Q: Which surface does this nanobody cover on its target, a PRD domain-containing protein from Paenibacillus?

Target: MCIIDDTLAAIQAKITAEAHELQEVRRLLGELRGKAGRDGLDIGSQKELIIGIHLLAFIRRLAGGEYLPDISEEMFQEISPASAALSKELLSLCELPPGRELDRAEVFYLAVHFEAVRQQT

Starting nanobody: QVQLQESGGGLVQAGGSLRLSCAASGSILFALQVGWYRQAPGKLRELVAAILGEGFLYYADSVKGRFTISRDNAKNTVYLQMNSLKAEDTAVYYCNALLNEGPKARDYWGQGTQVTVSS

Modelled complex:
């Protein structure tokens, strides 16, 4: 398993990011490793890179006042409660702008990465 | 900018099969979602099948067991294999990709391909 700085370097090779954005992604990936370990979930370095890119986009959506398109209840129910919970826990570590709540689309699209790992075991 | 182009639609008898293709002009490898929607006359557009993240597959209940979504990353192309087609599958089928572009996620849509299932 790579150190988080290797993952950040890989993100930066694909996407130009500000230092403060990378610092936040570093923090969230550190939290992810702890939370996934608690759940017995082996994310792996390739998925960690993809999740890091996703988290960067989420940070940018918060800063820009942007949202993902909504999803149906039927679609949301395709992910397990455990994957949804891990996603919500991780995203809740971010300070949300005033009036912004964590919507189910954000929970869902991040949780899909965790669900894919769970279903492979 | 990504452009999506569907092909493979047409007229088919009930019980038959079709394979739809969607070629993308740009990379869709790391899209949040790629998939197929359909819209029958007088109805709302509905999600039929999607590939989420690196491979989590979603299917609408009405098509489970009959339709299979897949992609070929080398060809930057998404497929929908439609088997055991029924009259209620008649619709315009749209390819869709949801991409993270900068701070905004953007939906990209193809122009649609008609699938008509005759009895």
């Amino acid at each position: 398993m790579c150190i988080i700085d290797d993952t950040l370097a890989a993100i930066q090779a694909k996407i130009t990011a500000e230092a403060h954005e990378l610092q936040e992604v570093r923090r969230l990936l550190g939290e992810l490793r702890g939370k996934a370990g608690r759940d017995g979930l082996d994310i792996g370095s390739q998925k960690e890179l993809i999740i890091g890119i996703h988290l960067l986009a989420f940070i940018r959506r918060l800063a820009g006042g942007e949202y993902l398109p909504d999803i149906s209840e039927e679609m949301f129910q395709e992910i397990s409660p455990a994957s949804a919970a891990l996603s919500k826990e991780l995203l809740s570590l971010c300070e949300l702008p005033p009036g912004r709540e964590l919507d189910r689309a954000e929970v869902f699209y991040l949780a899909v990465h965790f669900e894919a790992v769970r279903q492979q075991t | 900018q990504v452009q999506l182009q569907e092909s493979g639609g047409g007229l088919v008898q009930a019980g038959g099969s079709l394979r739809l293709s969607c070629a993308a002009s740009g990379s869709i490898l790391f899209a949040l979602q790629v998939g197929w929607y359909r819209q029958a006359p007088g109805k709302l557009r509905e999600l039929v099948a999607a590939i989420l993240g690196e491979g989590f597959l979603y299917y609408a209940d009405s098509v489970k067991g009959r339709f299979t979504i897949s992609r070929d990353n080398a060809k930057n192309t998404v497929y929908l294999q439609m088997n055991s087609l029924k009259a209620e599958d008649t619709a315009v089928y749209y390819c869709n990709a949801l991409l993270n572009e900068g701070p905004k996620a953007r939906d990209y849509w193809g122009q649609g391909t008609q699938v008509t299932v005759s009895s």

A: A mostly helical face, with a hydrophobic patch around Met75, Phe108, Tyr109 and Val112, a loop carrying Leu68 and Pro69, and charged residues such as Lys47 and Arg61. All structures and binding changes here are predictions, not measurements. Nanobody numbering is sequential.

Q: Mutations are in the binder, and each candidate is compared with the parent sequence, the best so far. Is Ala105Leu predicted to bind more weakly or more strongly?

A: Much more weakly. In CDR3, Ala105 just grazes target Leu68 and Pro69. With leucine, no reliable binding position emerges, perhaps because it needs too much room.

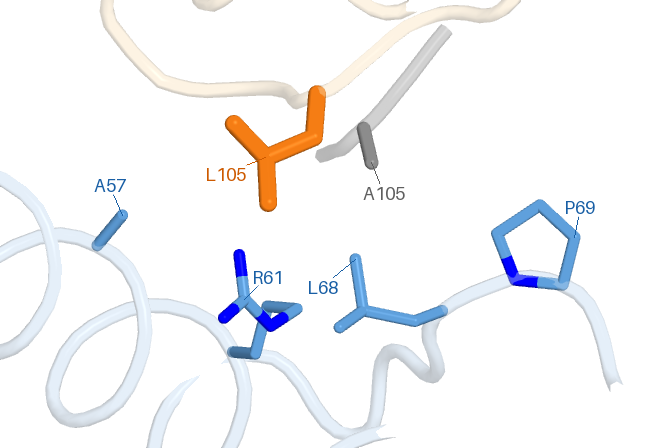
Ala105Leu overlaid on the parent's pose near target Leu68 and Pro69, with the old side chain gray, the new orange and target residues blue. In every panel, a dashed line is a polar contact in that particular model; the description keeps to bonds found in a majority of the models.

Q: Is it correct that Leu98Thr is predicted to outperform the parent sequence?

A: No, it underperforms. Leu98 in CDR3 rests against target Pro69 and Tyr109, while the shorter, more polar threonine holds no lasting contact.

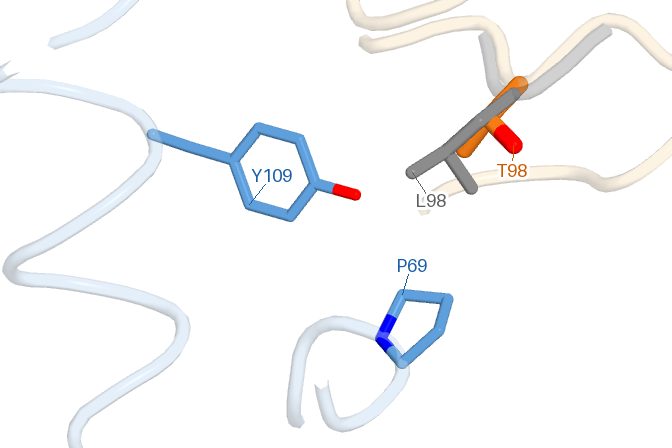
Leu98Thr with target Pro69 and Tyr109.

Q: Does Leu98Met count as enhancing, reducing or neutral for predicted affinity?

A: Neutral. Methionine keeps both contacts, suggesting that another long hydrophobic side chain can serve. Leucine stays.

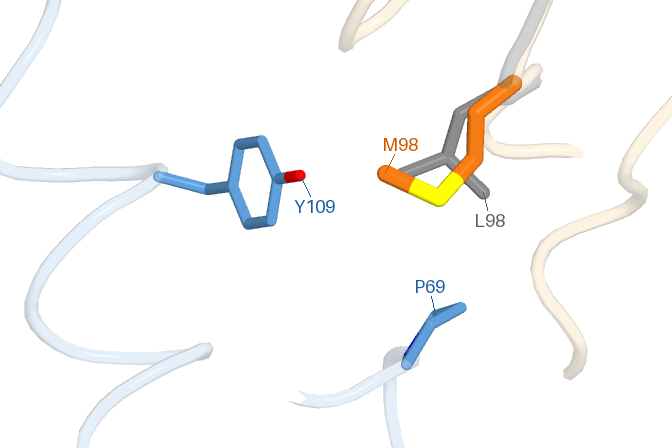
Leu98Met beside target Pro69 and Tyr109.

Q: Rate Leu32Ile with Gln33Pro: positive, negative or null for predicted affinity?

A: Strongly negative. In CDR1, Leu32 lies against target Leu68 and Tyr109, and Gln33 hydrogen-bonds to Tyr109. The candidate has no dependable placement. Proline cannot make that side-chain bond, but either mutation could be responsible.

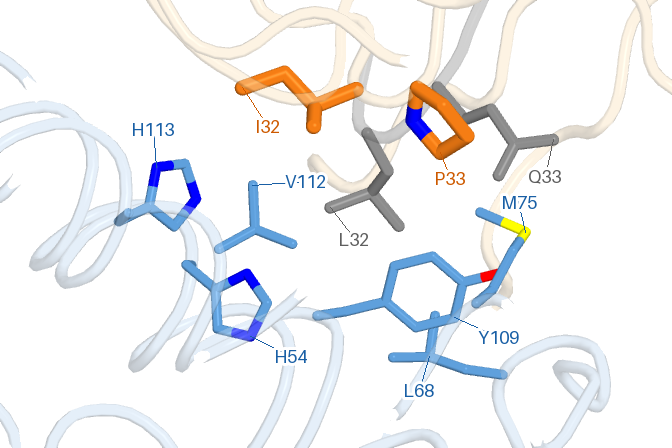
Leu32Ile and Gln33Pro near target Leu68, Met75 and Tyr109.

Q: True or false: Gly53Asn with Tyr58Leu weakens predicted binding.

A: True. In CDR2, Asn53 adds a hydrogen bond to the target's Tyr109 backbone and presses on Val112 and His113, which glycine only brushed. Leu58 keeps tyrosine's contacts with target Met75 and Glu78. However, binder Leu52 loses Met75 and Phe56 loses Glu78, so the loop may sit less well.

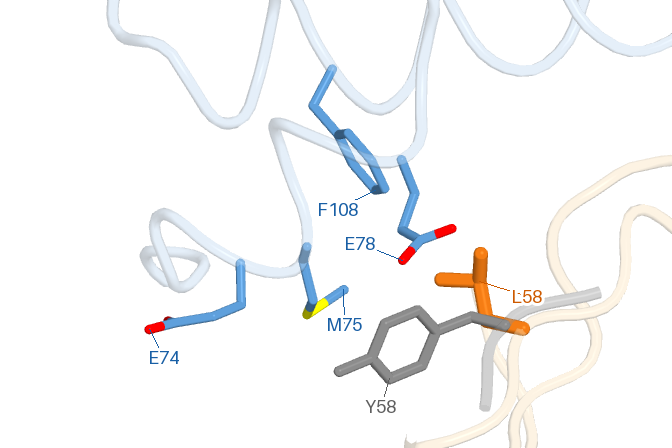
Tyr58Leu with target Met75, Glu78 and Phe108.

Q: Would Tyr58Met with Pro103Ser be expected to bind less well?

A: No, far better, and this becomes the parent sequence. Met58 keeps target Met75 and Glu78 and adds Phe108, plausibly because its flexible chain fits the hydrophobic patch. Ser103 in CDR3 touches target Arg60, as proline did. Binder Leu52 loses Met75, but framework Asp61 is no longer near the like-charged target Glu74. Neither mutation can be credited alone.

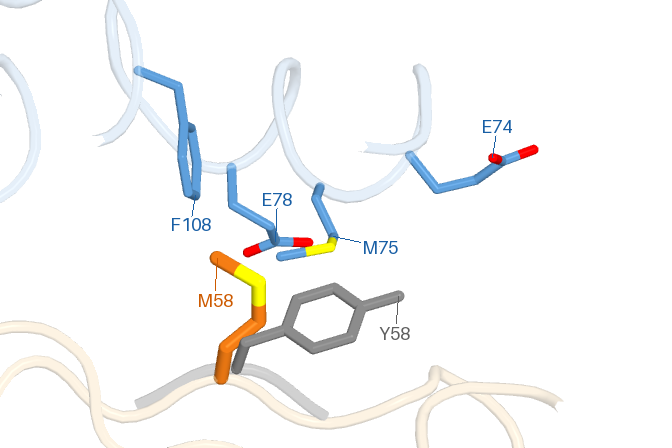
Tyr58Met with target Glu74, Met75, Glu78 and Phe108.

Q: Does Leu32Arg make predicted binding weaker or stronger?

A: Far weaker, with no trustworthy placement. A positive charge probably suits the spot against target Leu68 and Tyr109 much less than leucine does.

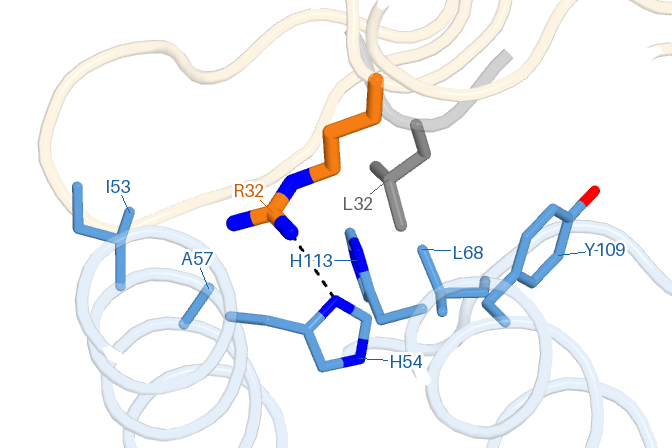
Leu32Arg near target His54, Leu68 and Tyr109.

Q: Is Leu52Phe with Leu98Val expected to outperform the parent sequence?

A: No, it falls short. Phe52 in CDR2 adds target Met75 to leucine's contacts with Phe108, Tyr109 and Val112. But Val98 loses target Tyr109, and binder Leu32 loses Leu68. New contacts from binder Phe56 to Ile79 and Ala105 to Leu68 apparently fail to compensate.

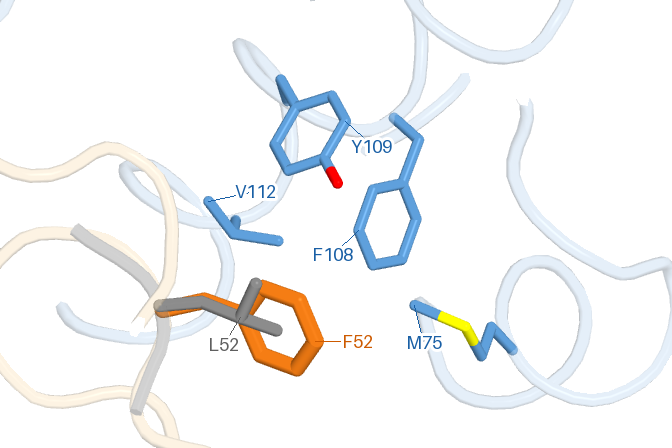
Leu52Phe with target Met75, Phe108, Tyr109 and Val112.

Q: How would you categorise Leu32Ile with Phe56Ala for predicted affinity?

A: Sharply affinity-reducing, leaving the binding position uncertain. Isoleucine reshapes the side chain facing target Leu68 and Tyr109, while alanine removes a CDR2 ring lying on target Val112 and Glu115. Either could do the damage.

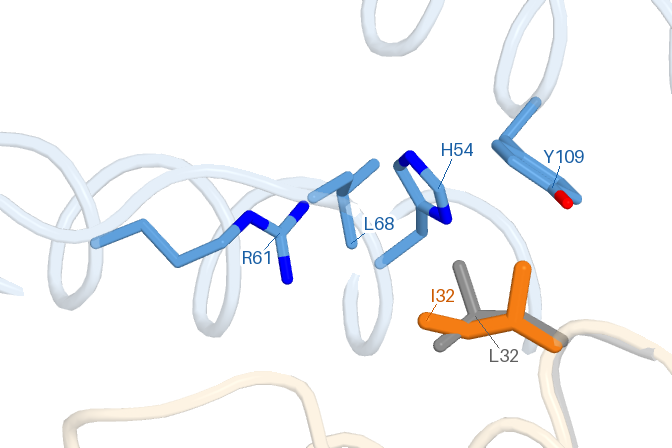
Leu32Ile overlaid on the parent's pose near target Leu68 and Tyr109.

Q: Is Leu32Arg with Gln33Ser positive, negative or null in the predictions?

A: Very negative, again without a reliable placement. Serine may be too short for glutamine's bond to target Tyr109, though arginine alone already gave a large predicted loss.

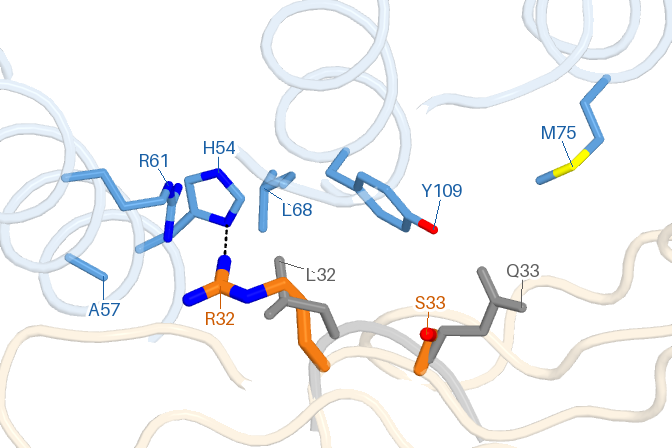
Leu32Arg and Gln33Ser near target Arg61, Leu68 and Tyr109.

Q: True or false: Asn100Thr gives a weaker predicted binder.

A: True. Asn100 in CDR3 contacts target Ala57 and hydrogen-bonds to Arg61. Threonine only skims them, probably lacking the amide's reach, and binder Leu32 loses Leu68 too.

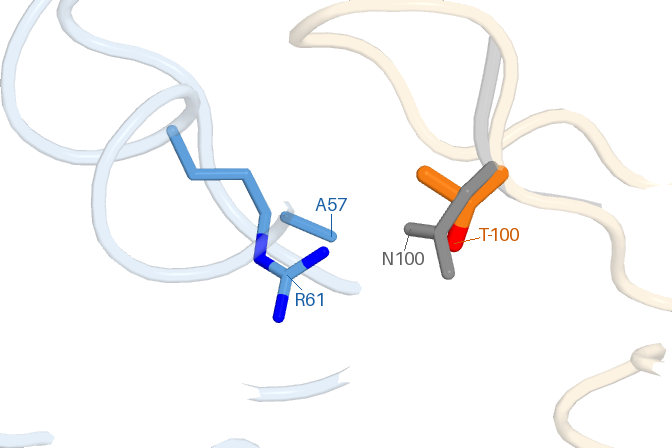
Asn100Thr with target Ala57 and Arg61.

Q: Should we expect Met58Val with Asp107Met to bind less well?

A: Yes. Valine keeps target Glu78 but loses Met75 and Phe108. Position 107 in CDR3 hardly meets target Pro69 with either side chain, so the shortening at 58 is the likelier cause.

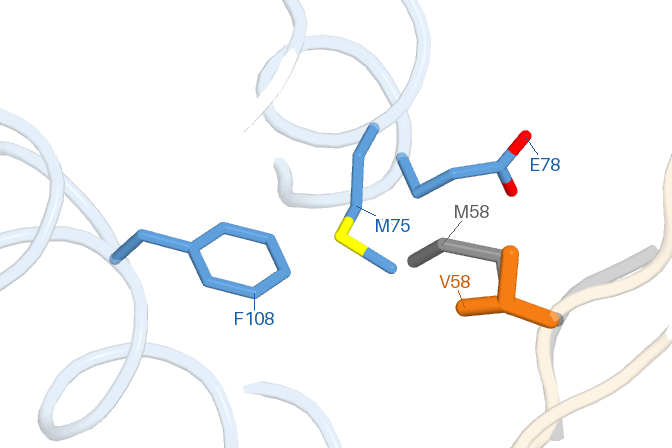
Met58Val with target Met75, Glu78 and Phe108.

Q: Would Leu98Val alone bind more weakly or more strongly?

A: More weakly, the predictions say. Valine keeps target Pro69 but loses Tyr109, and binder Asn100 loses Ala57, although binder Ala105 and Asp107 gain contacts with Leu68 and Pro69. Across the side chains tried at 98, reaching Tyr109 seems to matter.

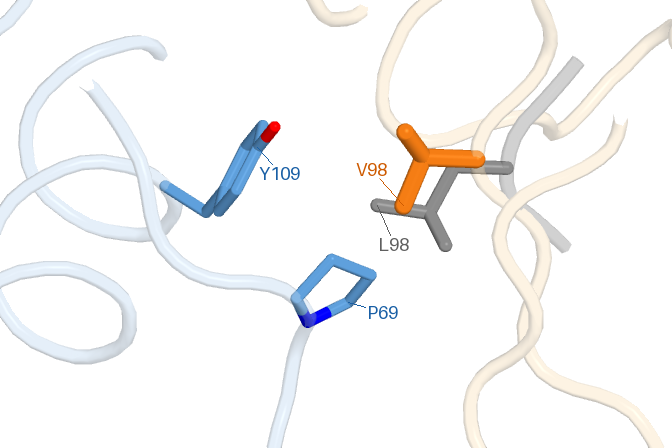
Leu98Val with target Pro69 and Tyr109.

Q: Is it correct that Leu32Tyr with Gln33Asn beats the parent sequence in predicted binding?

A: No, it is on par, and the parent stays. Tyr32 keeps target Leu68 and Tyr109, adds His54 and hydrogen-bonds to Arg61. Asn33 preserves the bond to Tyr109. Binder Asn100 loses Ala57, which may offset the additions.

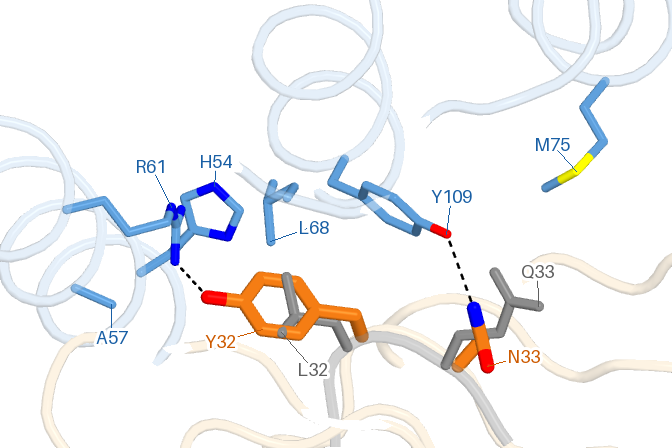
Leu32Tyr and Gln33Asn with target His54, Arg61, Leu68 and Tyr109.

Q: Categorise Leu52Phe alone: enhancing, reducing or neutral?

A: Affinity-enhancing by prediction, and it joins the parent sequence. The larger ring keeps target Phe108, Tyr109 and Val112 and reaches Met75, probably filling the patch better. Binder Phe56 also gains Ile79. This points to Leu98Val as the problem in their earlier pairing.

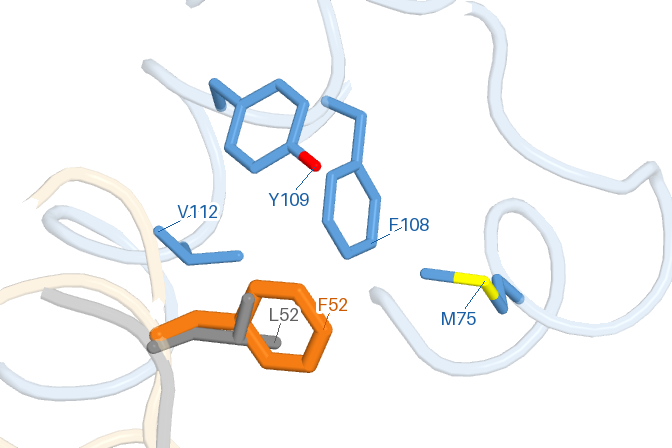
Leu52Phe among target Met75, Phe108, Tyr109 and Val112.

Q: How does Glu54Asp with Gly55Asp rate for predicted affinity?

A: Positive, and both CDR2 mutations carry forward. Asp54 keeps glutamate's salt bridge to target Lys47 and contact with Ile50, and adds a hydrogen bond to His113. Glycine had no stable contact, whereas Asp55 also pairs with Lys47 and hydrogen-bonds to Gln120. Binder Phe56 gains Ala116. Two acids plausibly suit this lysine, though their contributions are not separated.

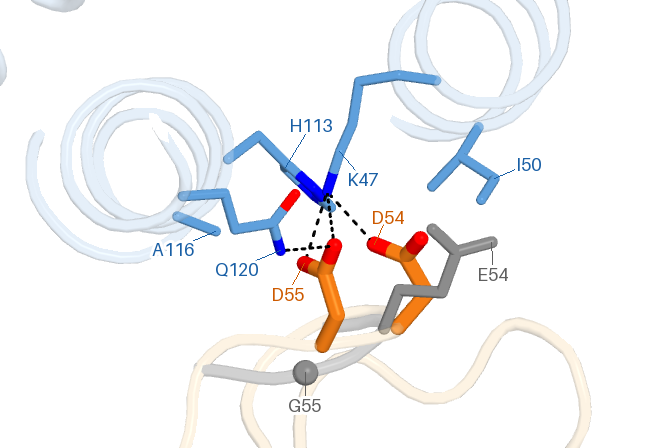
Glu54Asp and Gly55Asp with target Lys47, Ile50, His113 and Gln120.

Q: True or false: Phe56Ala with Ser103Gly weakens predicted binding.

A: True, and greatly. Phe56 covers target Ile79, Val112, Glu115 and Ala116, while alanine retains only Val112. Gly103 merely brushes target Arg60 and its neighbours, and binder Met58 loses Met75. Losing the ring is a likely cause, but glycine may contribute.

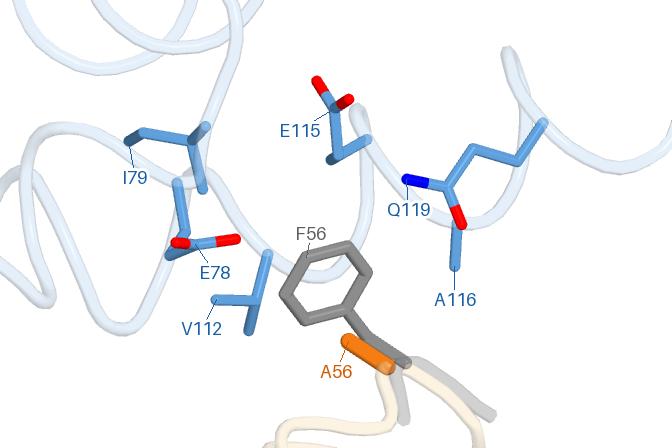
Phe56Ala with target Ile79, Val112, Glu115 and Ala116.

Q: Which design comes out best overall?

A: The one carrying Leu52Phe, Glu54Asp, Gly55Asp, Tyr58Met and Pro103Ser. It is predicted to bind far better than the start, with a confidently modelled interface.

Final sequence: QVQLQESGGGLVQAGGSLRLSCAASGSILFALQVGWYRQAPGKLRELVAAIFGDDFLMYADSVKGRFTISRDNAKNTVYLQMNSLKAEDTAVYYCNALLNEGSKARDYWGQGTQVTVSS

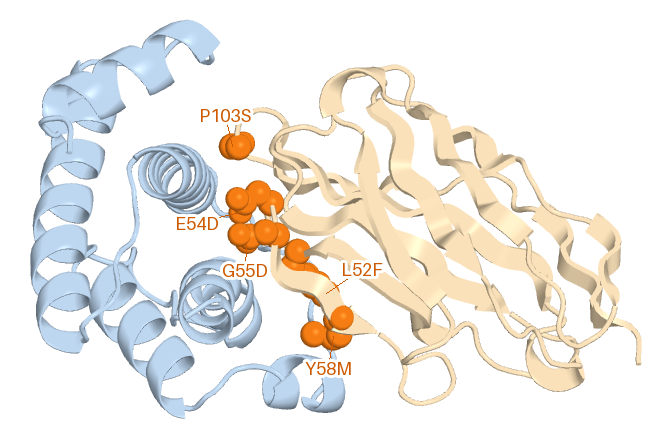
The final complex, with the target pale blue, the binder pale orange and side chains that differ from the start as orange spheres.

Q: What does this target want from a binder?

A: The predictions favor large hydrophobic side chains in CDR2: Phe52 and Met58 on the patch around target Met75 and Phe108, and Phe56 over Ile79 and Val112. Beside them, aspartates at 54 and 55 suit target Lys47.

Target Tyr109 appears to be a hub, met by leucine or methionine at binder position 98, leucine at 32 and an amide at 33, with Tyr32 and Asn33 together an equal alternative. Binder Asn100 supplies a hydrogen bond to Arg61, and Ser103 rests on Arg60. Binder Phe30 on Ile50 and Lys104 on Glu66 also contribute contacts, though neither is varied.

The predictions disfavor arginine at 32, leucine at 105, threonine at 100 and short side chains at 98. Ile32, Pro33, Ser33, Asn53, Ala56, Leu58, Val58, Gly103 and Met107 appear only in losing pairs, so the case against each is less certain.